Client: An arginine juts from a target helix, between a nonpolar patch and an aspartate. What are we working with?

Consultant: A GNAT acetyltransferase domain-containing protein from Haloferacaceae, and an 80-residue helical minibinder. All structures and binding verdicts here are computed, with no experiment behind them.

Client: Here is the target: MGTSHDADVRPATGGDLVAVMRLLDAAVLEADAAVVSDRIDEGAVLVADGDGRVVGALVLDADADTAHVDAVAVQTERRGRGIGSALVEAAAASVDGDLTAEFDERVRPFYESLGFDVSAADENSENSDRTRLRGRLRGSR

And the starting binder: DEEEEIEALFEILLRAFEDGRDKLDEEERRRWFIRLFEQAVEEAKKNGLDIDAFFSSFKELLKEKSPEGFEFFKEILKQL

In silico complex, binder last:
């Protein structure tokens, strides 16, 4: 039972772009820097700030009805300390509708613990080597 | 190690600069590069990297891989 770390979740600002890209790169998530920059300007990126450093990031793809979690990355040394949960919970609190995500079976318990309803991804998945899952967290309204 | 971290920051900045290449005019690209470079310097400082080594390595990498980026980098150096 560890205590939570001193990481505050806040909206990203334009000065966070390189730090966010570094986290995405370390998680082997390809991201277009111009797209991430636009998402930051729209308020669709959250960061976890630990001791003045960006140690986690979450990128949303928001539309009129639902928001989708495009990426969640947490600094490797800080994983397992609730930072990912804090980012997702903050994202859910920031949107007016449902929040969705896609992930593999290994992280299913993480999303279920946050209240996501989990199902198989669309039947058009071409990747037969593994099963992709889709989670949906219903908005509180 | 230091060199690995400098190289990682360089690759992020170069990739971000190239992502904007076809979408921005020359003046916008210059501003974009300067903003990104300033953020890379801040990341280097936060990670305790030797800033003189960072500038030297970054300069060499830019000369080799992005002459366009190197020209914008020279403008930043004049402010230091």
């Amino acid at each position: 039972m560890g205590t939570s770390h001193d990481a505050d979740v806040r909206p990203a600002t334009g000065g966070d772009l390189v730090a966010v890209m570094r986290l995405l790169d370390a998680a082997v998530l390809e991201a277009d820097a111009a797209v991430v920059s636009d998402r930051i300007d729209e308020g669709a990126v959250l960061v976890a700030d630990g001791d003045g450093r960006v140690v986690g990031a979450l990128v949303l793809d928001a539309d009129a009805d639902t928001a989708h979690v495009d990426a969640v990355a947490v600094q490797t040394e800080r994983r397992g300390r609730g930072i990912g949960s804090a980012l997702v919970e903050a994202a859910a609190a920031s949107v007016d509708g449902d929040l969705t995500a896609e992930f593999d079976e290994r992280v299913r318990p993480f999303y279920e613990s946050l209240g996501f309803d989990v199902s198989a991804a669309d039947e058009n998945s071409e990747n037969s080597d593994r099963t992709r899952l889709r989670g949906r967290l219903r908005g509180s309204r | 190690d230091e060199e690995e971290e400098i190289e990682a920051l360089f690759e992020i900045l170069l990739r971000a600069f190239e992502d904007g290449r076809d979408k921005l005019d020359e003046e916008e690209r210059r501003r974009w590069f300067i903003r990104l470079f300033e953020q890379a310097v801040e990341e280097a400082k936060k990670n305790g990297l030797d800033i003189d080594a960072f500038f030297s390595s970054f300069k060499e990498l830019l000369k080799e891989k992005s002459p366009e980026g190197f020209e914008f980098f020279k403008e930043i150096l004049k402010q230091l």

Each candidate makes swaps in the parent sequence, the best binder so far. Classify Ile12 to Thr with Phe58 to Leu: is predicted binding increased, decreased or unchanged?

Consultant: Greatly decreased, by prediction, so the parent stays. Ile12 rests against target Met21 and Arg22, while Phe58 has no lasting contact. No reliable pose emerges, and neither swap can be blamed alone.

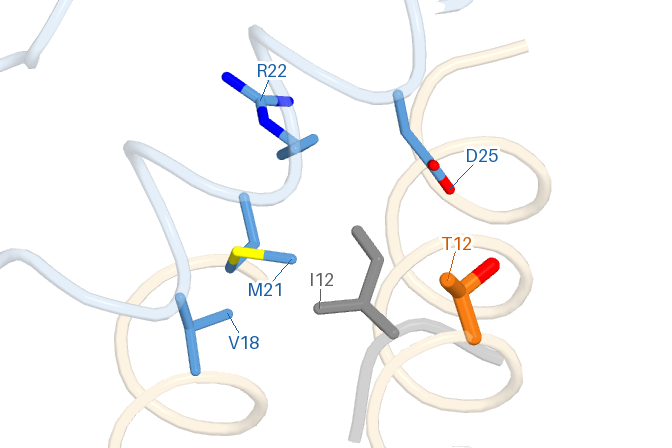
Ile12 to Thr, overlaid on the parent's pose near target Met21, Arg22 and Asp25, with the old side chain gray, the new orange and target residues blue. In every panel, a dashed line is a polar contact in that particular model; the text goes by what most predictions agree on, which may be fewer bonds.

Client: With Gln39 to His, is predicted binding weaker or stronger?

Consultant: Much weaker in the prediction, with no dependable pose. Gln39 hydrogen-bonds to the target backbone at Gly14, Leu17 and Val18. A rigid ring probably cannot reproduce the amide's geometry.

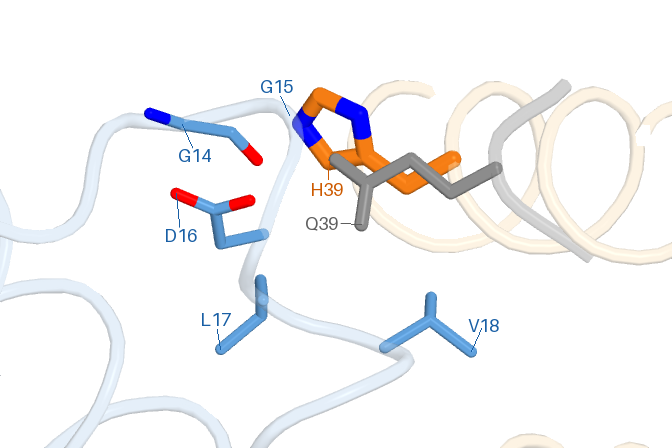
Gln39 to His beside target Gly14 through Val18.

Client: What does Arg15 to Glu do to the interaction?

Consultant: It loosens it severely in the prediction, leaving the placement uncertain. Arg15 forms a salt bridge with target Asp25, which glutamate would presumably repel.

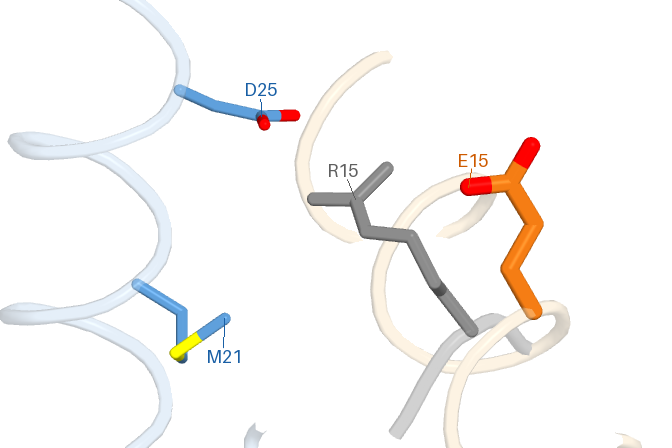
Arg15 to Glu, overlaid on the parent's pose near target Met21 and Asp25.

Client: How would you classify Ala16 to Lys?

Consultant: Predicted binding is sharply decreased, without a trustworthy pose. Ala16 only grazes target Ala33; a long, charged side chain may not suit that largely nonpolar spot.

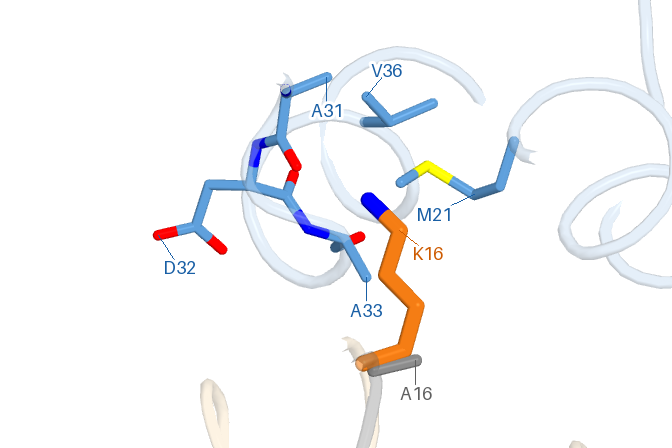
Ala16 to Lys, overlaid on the parent's pose near target Met21, Asp32 and Ala33.

Client: Is Gln39 to Leu expected to be weaker or stronger?

Consultant: Weaker, by prediction, and again no pose is convincing. Leucine is about glutamine's size, but its side chain cannot hydrogen-bond, suggesting that filling the space is not enough.

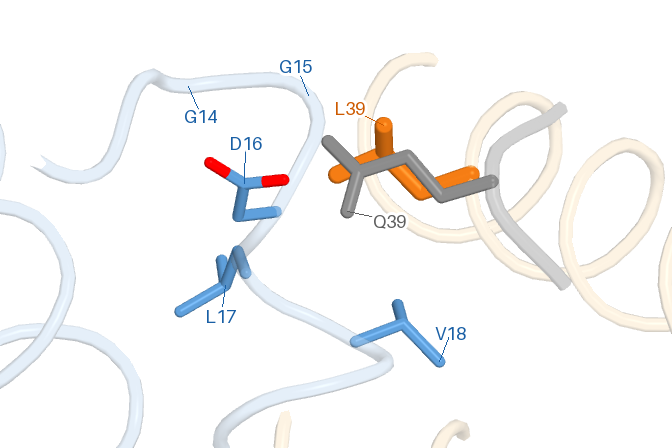
Gln39 to Leu beside target Gly14 through Val18.

Client: Say what Lys46 to Leu does.

Consultant: It tightens the modelled interaction greatly, giving a new parent. Lysine's hydrogen bonds with target Gly52 and Arg53 give way to light touches. Elsewhere, binder Asp19 gains a hydrogen bond to target Ala34's backbone, and binder Asn47 one to target Arg22. Removing a positive charge near the target's arginines may help the binder settle.

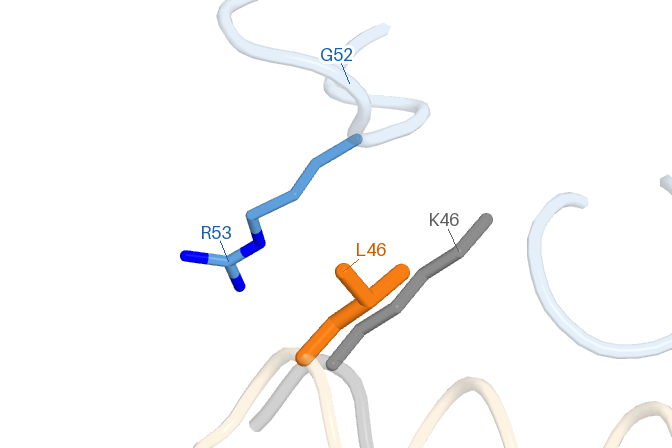
Lys46 to Leu beside target Gly52 and Arg53.

Client: Classify Asp19 to Gln with Glu42 to Arg.

Consultant: Predicted binding is increased, and both carry forward. Gln19 keeps the hydrogen bonds to the backbone of target Ala33 and Ala34, packs against Ala33, and removes a negative charge near target Asp32. Arg42 reaches target Gly52's backbone, where glutamate had no stable partner. Either could contribute.

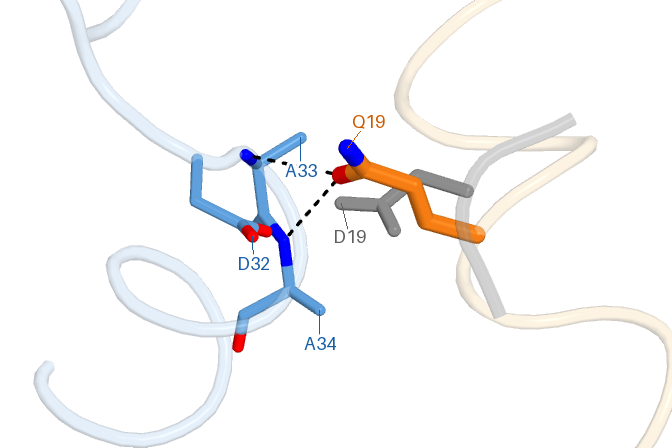
Asp19 to Gln beside target Asp32, Ala33 and Ala34.

Client: Would Ala16 to Ile with Arg35 to Asp be modelled as weaker or stronger?

Consultant: Probably neither; the parent stands. Ile16 nestles against target Leu17, Val18, Met21 and Ala33. However, position 35 stops brushing target Gly14 and Gly15, and binder Glu5 loses a salt bridge to target Arg22. Gains and losses may cancel.

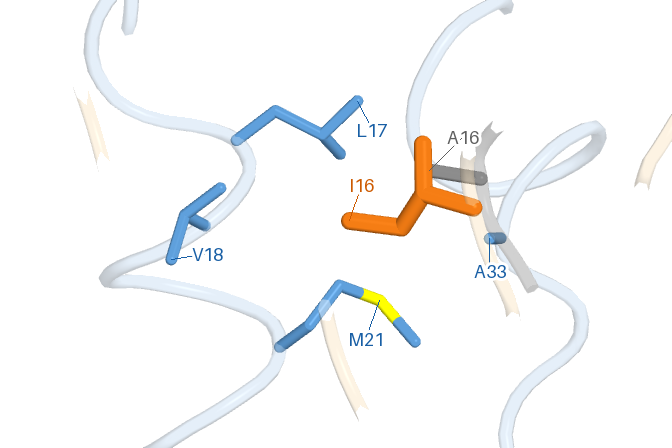
Ala16 to Ile among target Leu17, Val18, Met21 and Ala33.

Client: What do Leu9 to Gln, Gln39 to Pro and Glu43 to Asp do together?

Consultant: They loosen the predicted interaction drastically, and no credible pose remains. Leu9 only skims the target, but proline removes Gln39's hydrogen bonds and may kink the helix. Aspartate may fall short of Glu43's salt-bridge partner, target Arg22. These effects cannot be separated.

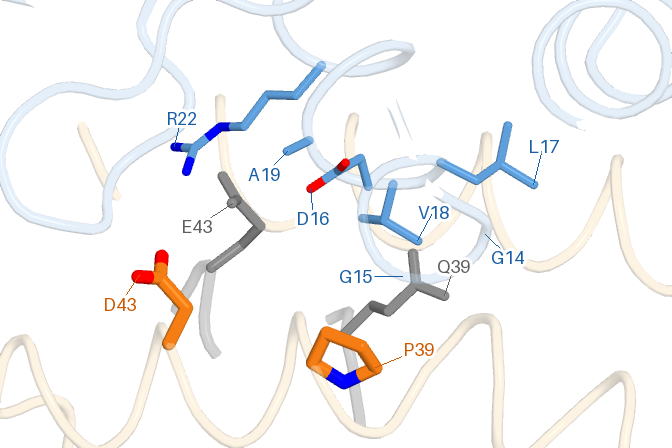
Gln39 to Pro and Glu43 to Asp, overlaid on the parent's pose near target Gly14 through Ala19 and Arg22.

Client: Classify Glu5 to Lys, Arg15 to Ser and Gln19 to Asn together.

Consultant: Computed binding is greatly decreased, with the pose unresolved. The swaps remove the side chains bridging to target Arg22 and Asp25, and shorten the one reaching target Ala33 and Ala34. Any of these might matter.

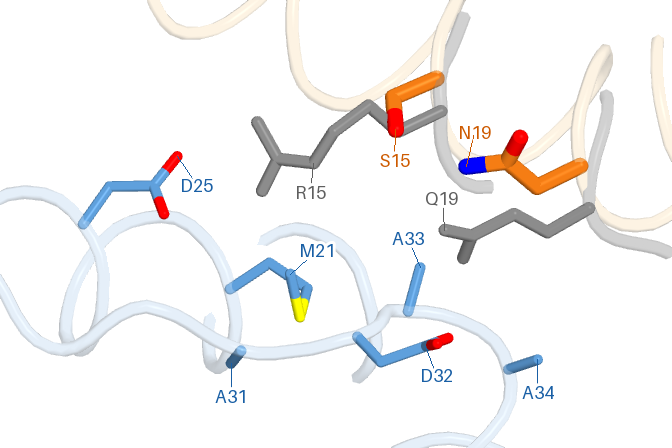
Gln19 to Asn and Arg15 to Ser, overlaid on the parent's pose near target Asp25 and Ala31 through Ala34.

Client: Is Ile12 to Thr with Gln79 to Ser predicted to be weaker or stronger?

Consultant: Roughly equal in the prediction, so neither is kept. Thr12 still meets target Met21 and Arg22, trading contact with target Val18 for a hydrogen bond to target Asp25. Position 79 stays off the interface. The earlier loss with threonine may therefore reflect Phe58 to Leu, or the different parent.

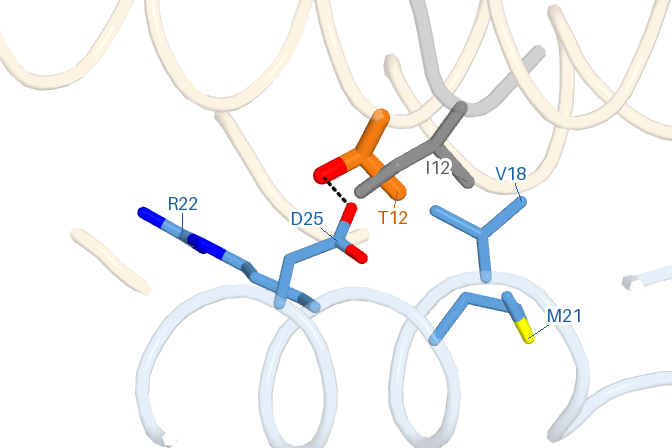
Ile12 to Thr beside target Val18, Met21, Arg22 and Asp25.

Client: Say what Asp1 to Ser, Lys23 to Arg and Asn47 to Asp do.

Consultant: They tighten the predicted interaction and define the next parent. Asp47 turns hydrogen bonds with target Arg22 and Arg53 into salt bridges, although binder Glu5 loses its own to Arg22. Arg23 pairs with target Asp38, where lysine now has no firm contact. Position 1 has no partner either way. Charge matching plausibly helps, but no swap is isolated.

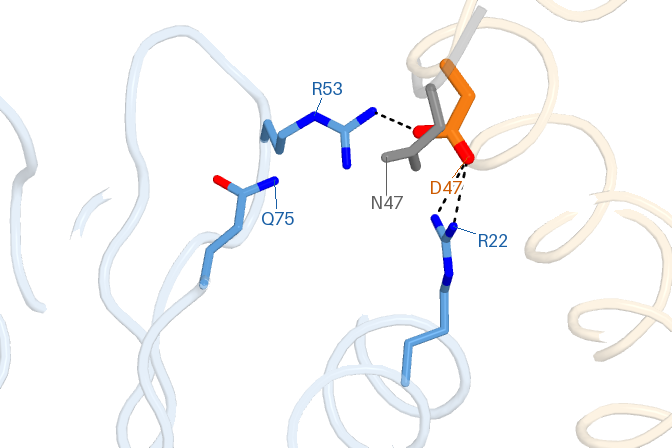
Asn47 to Asp near target Arg22, Arg53 and Gln75.

Client: Classify Gly20 to Leu, Trp32 to Thr and Ser57 to Asp.

Consultant: Modelled binding is increased, and all three join the parent. Leu20 covers target Ala33 and Ala34, which glycine leaves free, and leucine generally suits helices better. Thr32 gives up tryptophan's contact with target Leu17, while binder Leu36 gains one with target Val18. Position 57 makes none. The new packing may explain the shared gain.

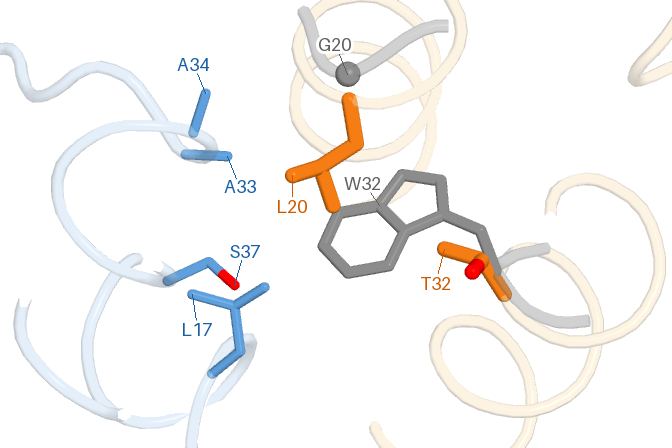
Gly20 to Leu and Trp32 to Thr near target Leu17, Ala33, Ala34 and Ser37.

Client: Would you expect Arg15 to Leu, Ala16 to Trp and Gln19 to Val together to be weaker or stronger?

Consultant: Far weaker, as modelled, with no settled pose. Leucine cannot bridge to target Asp25, valine lacks the amide that bonds to target Ala33, and tryptophan may crowd its neighbors. The culprit is unclear.

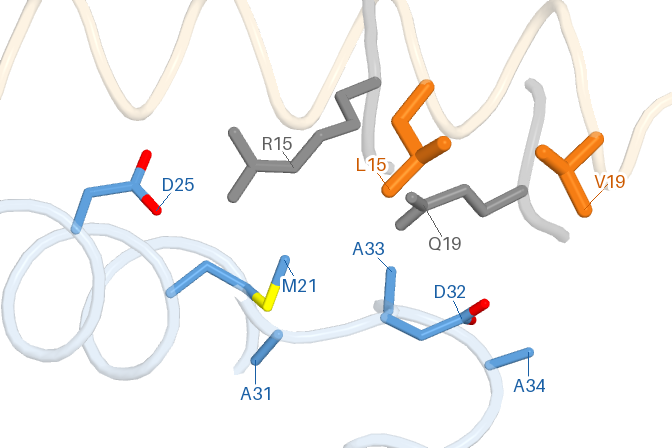
Gln19 to Val and Arg15 to Leu, overlaid on the parent's pose near target Asp25 and Ala31 through Ala34.

Client: What does Arg15 to Asn with Asp47 to Trp do?

Consultant: It loosens the computed interaction considerably. Asn15 loses hold of target Asp25, and Trp47 merely leans on target Arg22, where aspartate bridges to both Arg22 and Arg53. Packing apparently cannot replace those charge pairs.

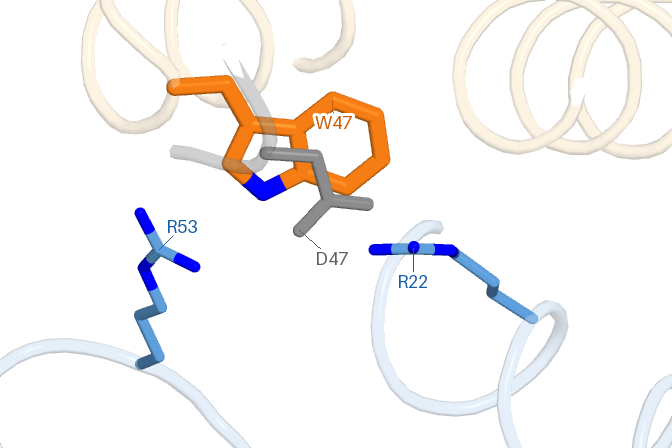
Asp47 to Trp beside target Arg22 and Arg53.

Client: Classify Ala16 to Phe.

Consultant: Expected binding is greatly decreased. Where alanine just brushes target Ala33, the ring presses on it and on target Leu17. Yet binder Gln19, Leu20 and Arg23 lose packing with target Asp32, Ala33 and Ala34, respectively. The ring may wedge the helix away.

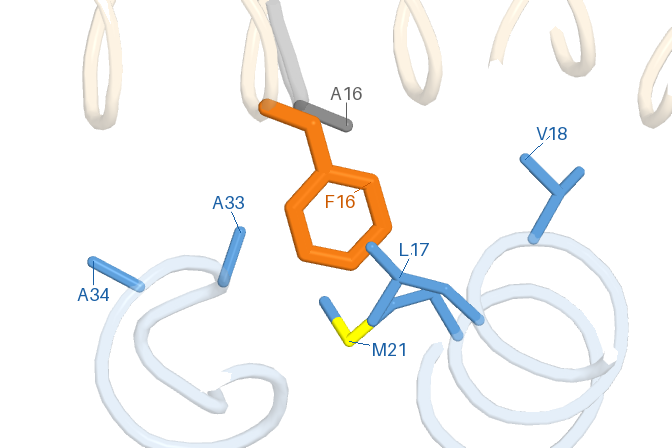
Ala16 to Phe among target Leu17, Val18, Met21, Ala33 and Ala34.

Client: Is Arg23 to His predicted to be weaker or stronger?

Consultant: Probably neither, and arginine stays. Histidine drops the salt bridge to target Asp38 and hardly reaches target Ala34, so those contacts seem dispensable here.

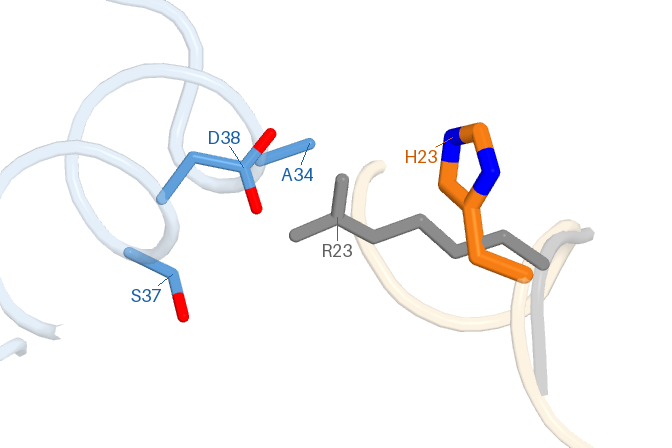
Arg23 to His near target Ala34, Ser37 and Asp38.

Client: Say what Arg42 to Thr does.

Consultant: Nothing notable; the predicted interaction holds, and the parent is retained. Threonine loses the hydrogen bond to target Gly52's backbone, which apparently adds little.

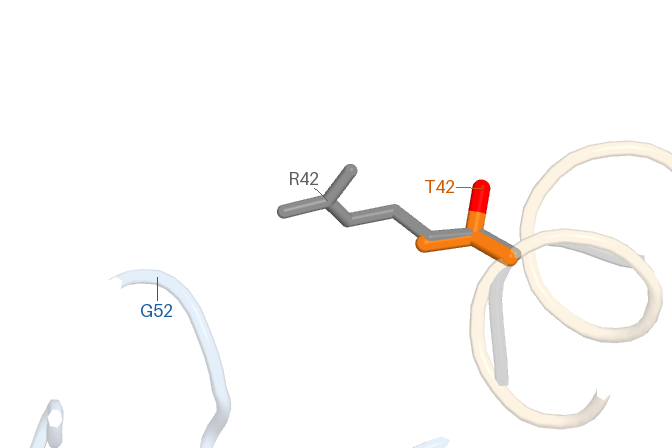
Arg42 to Thr near target Gly52.

Client: Which design is best overall?

Consultant: The parent we now hold, with a confidently modelled interface and far better predicted binding than the start: SEEEEIEALFEILLRAFEQLRDRLDEEERRRTFIRLFEQAVREAKLDGLDIDAFFSDFKELLKEKSPEGFEFFKEILKQL

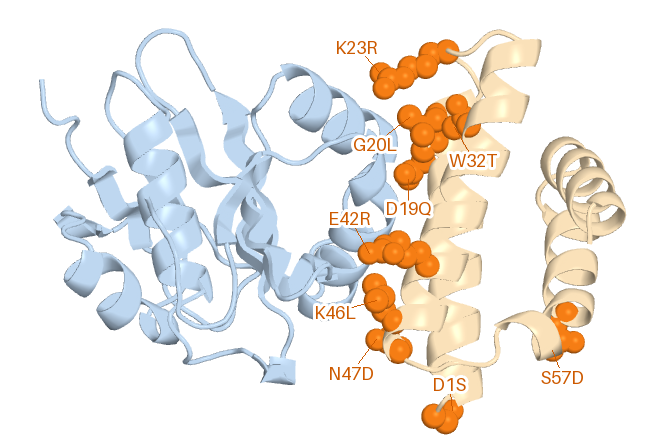
The final complex, target pale blue and binder pale orange, with side chains that differ from the start as orange spheres.

Client: What does this target want from a binder?

Consultant: The predictions favor Gln39's amide against the target backbone at Gly14, Leu17 and Val18, and Arg15 opposite target Asp25. They favor acidic side chains at binder positions 43 and 47, facing target Arg22 and Arg53, and leucine over lysine at 46. Neutral Gln19 and nonpolar Leu20 suit the target's Asp32 to Ala34 stretch, though both arrive with other swaps. Binder Leu9, Ile12 and Leu36 supply packing around target Val18, Met21 and Arg22, with threonine tolerated at 12 in one setting. Binder positions 23 and 42 look forgiving.

The predictions argue against replacing Gln39, removing the positive charge at binder position 15, or putting lysine or an aromatic ring at 16, where alanine or isoleucine fits.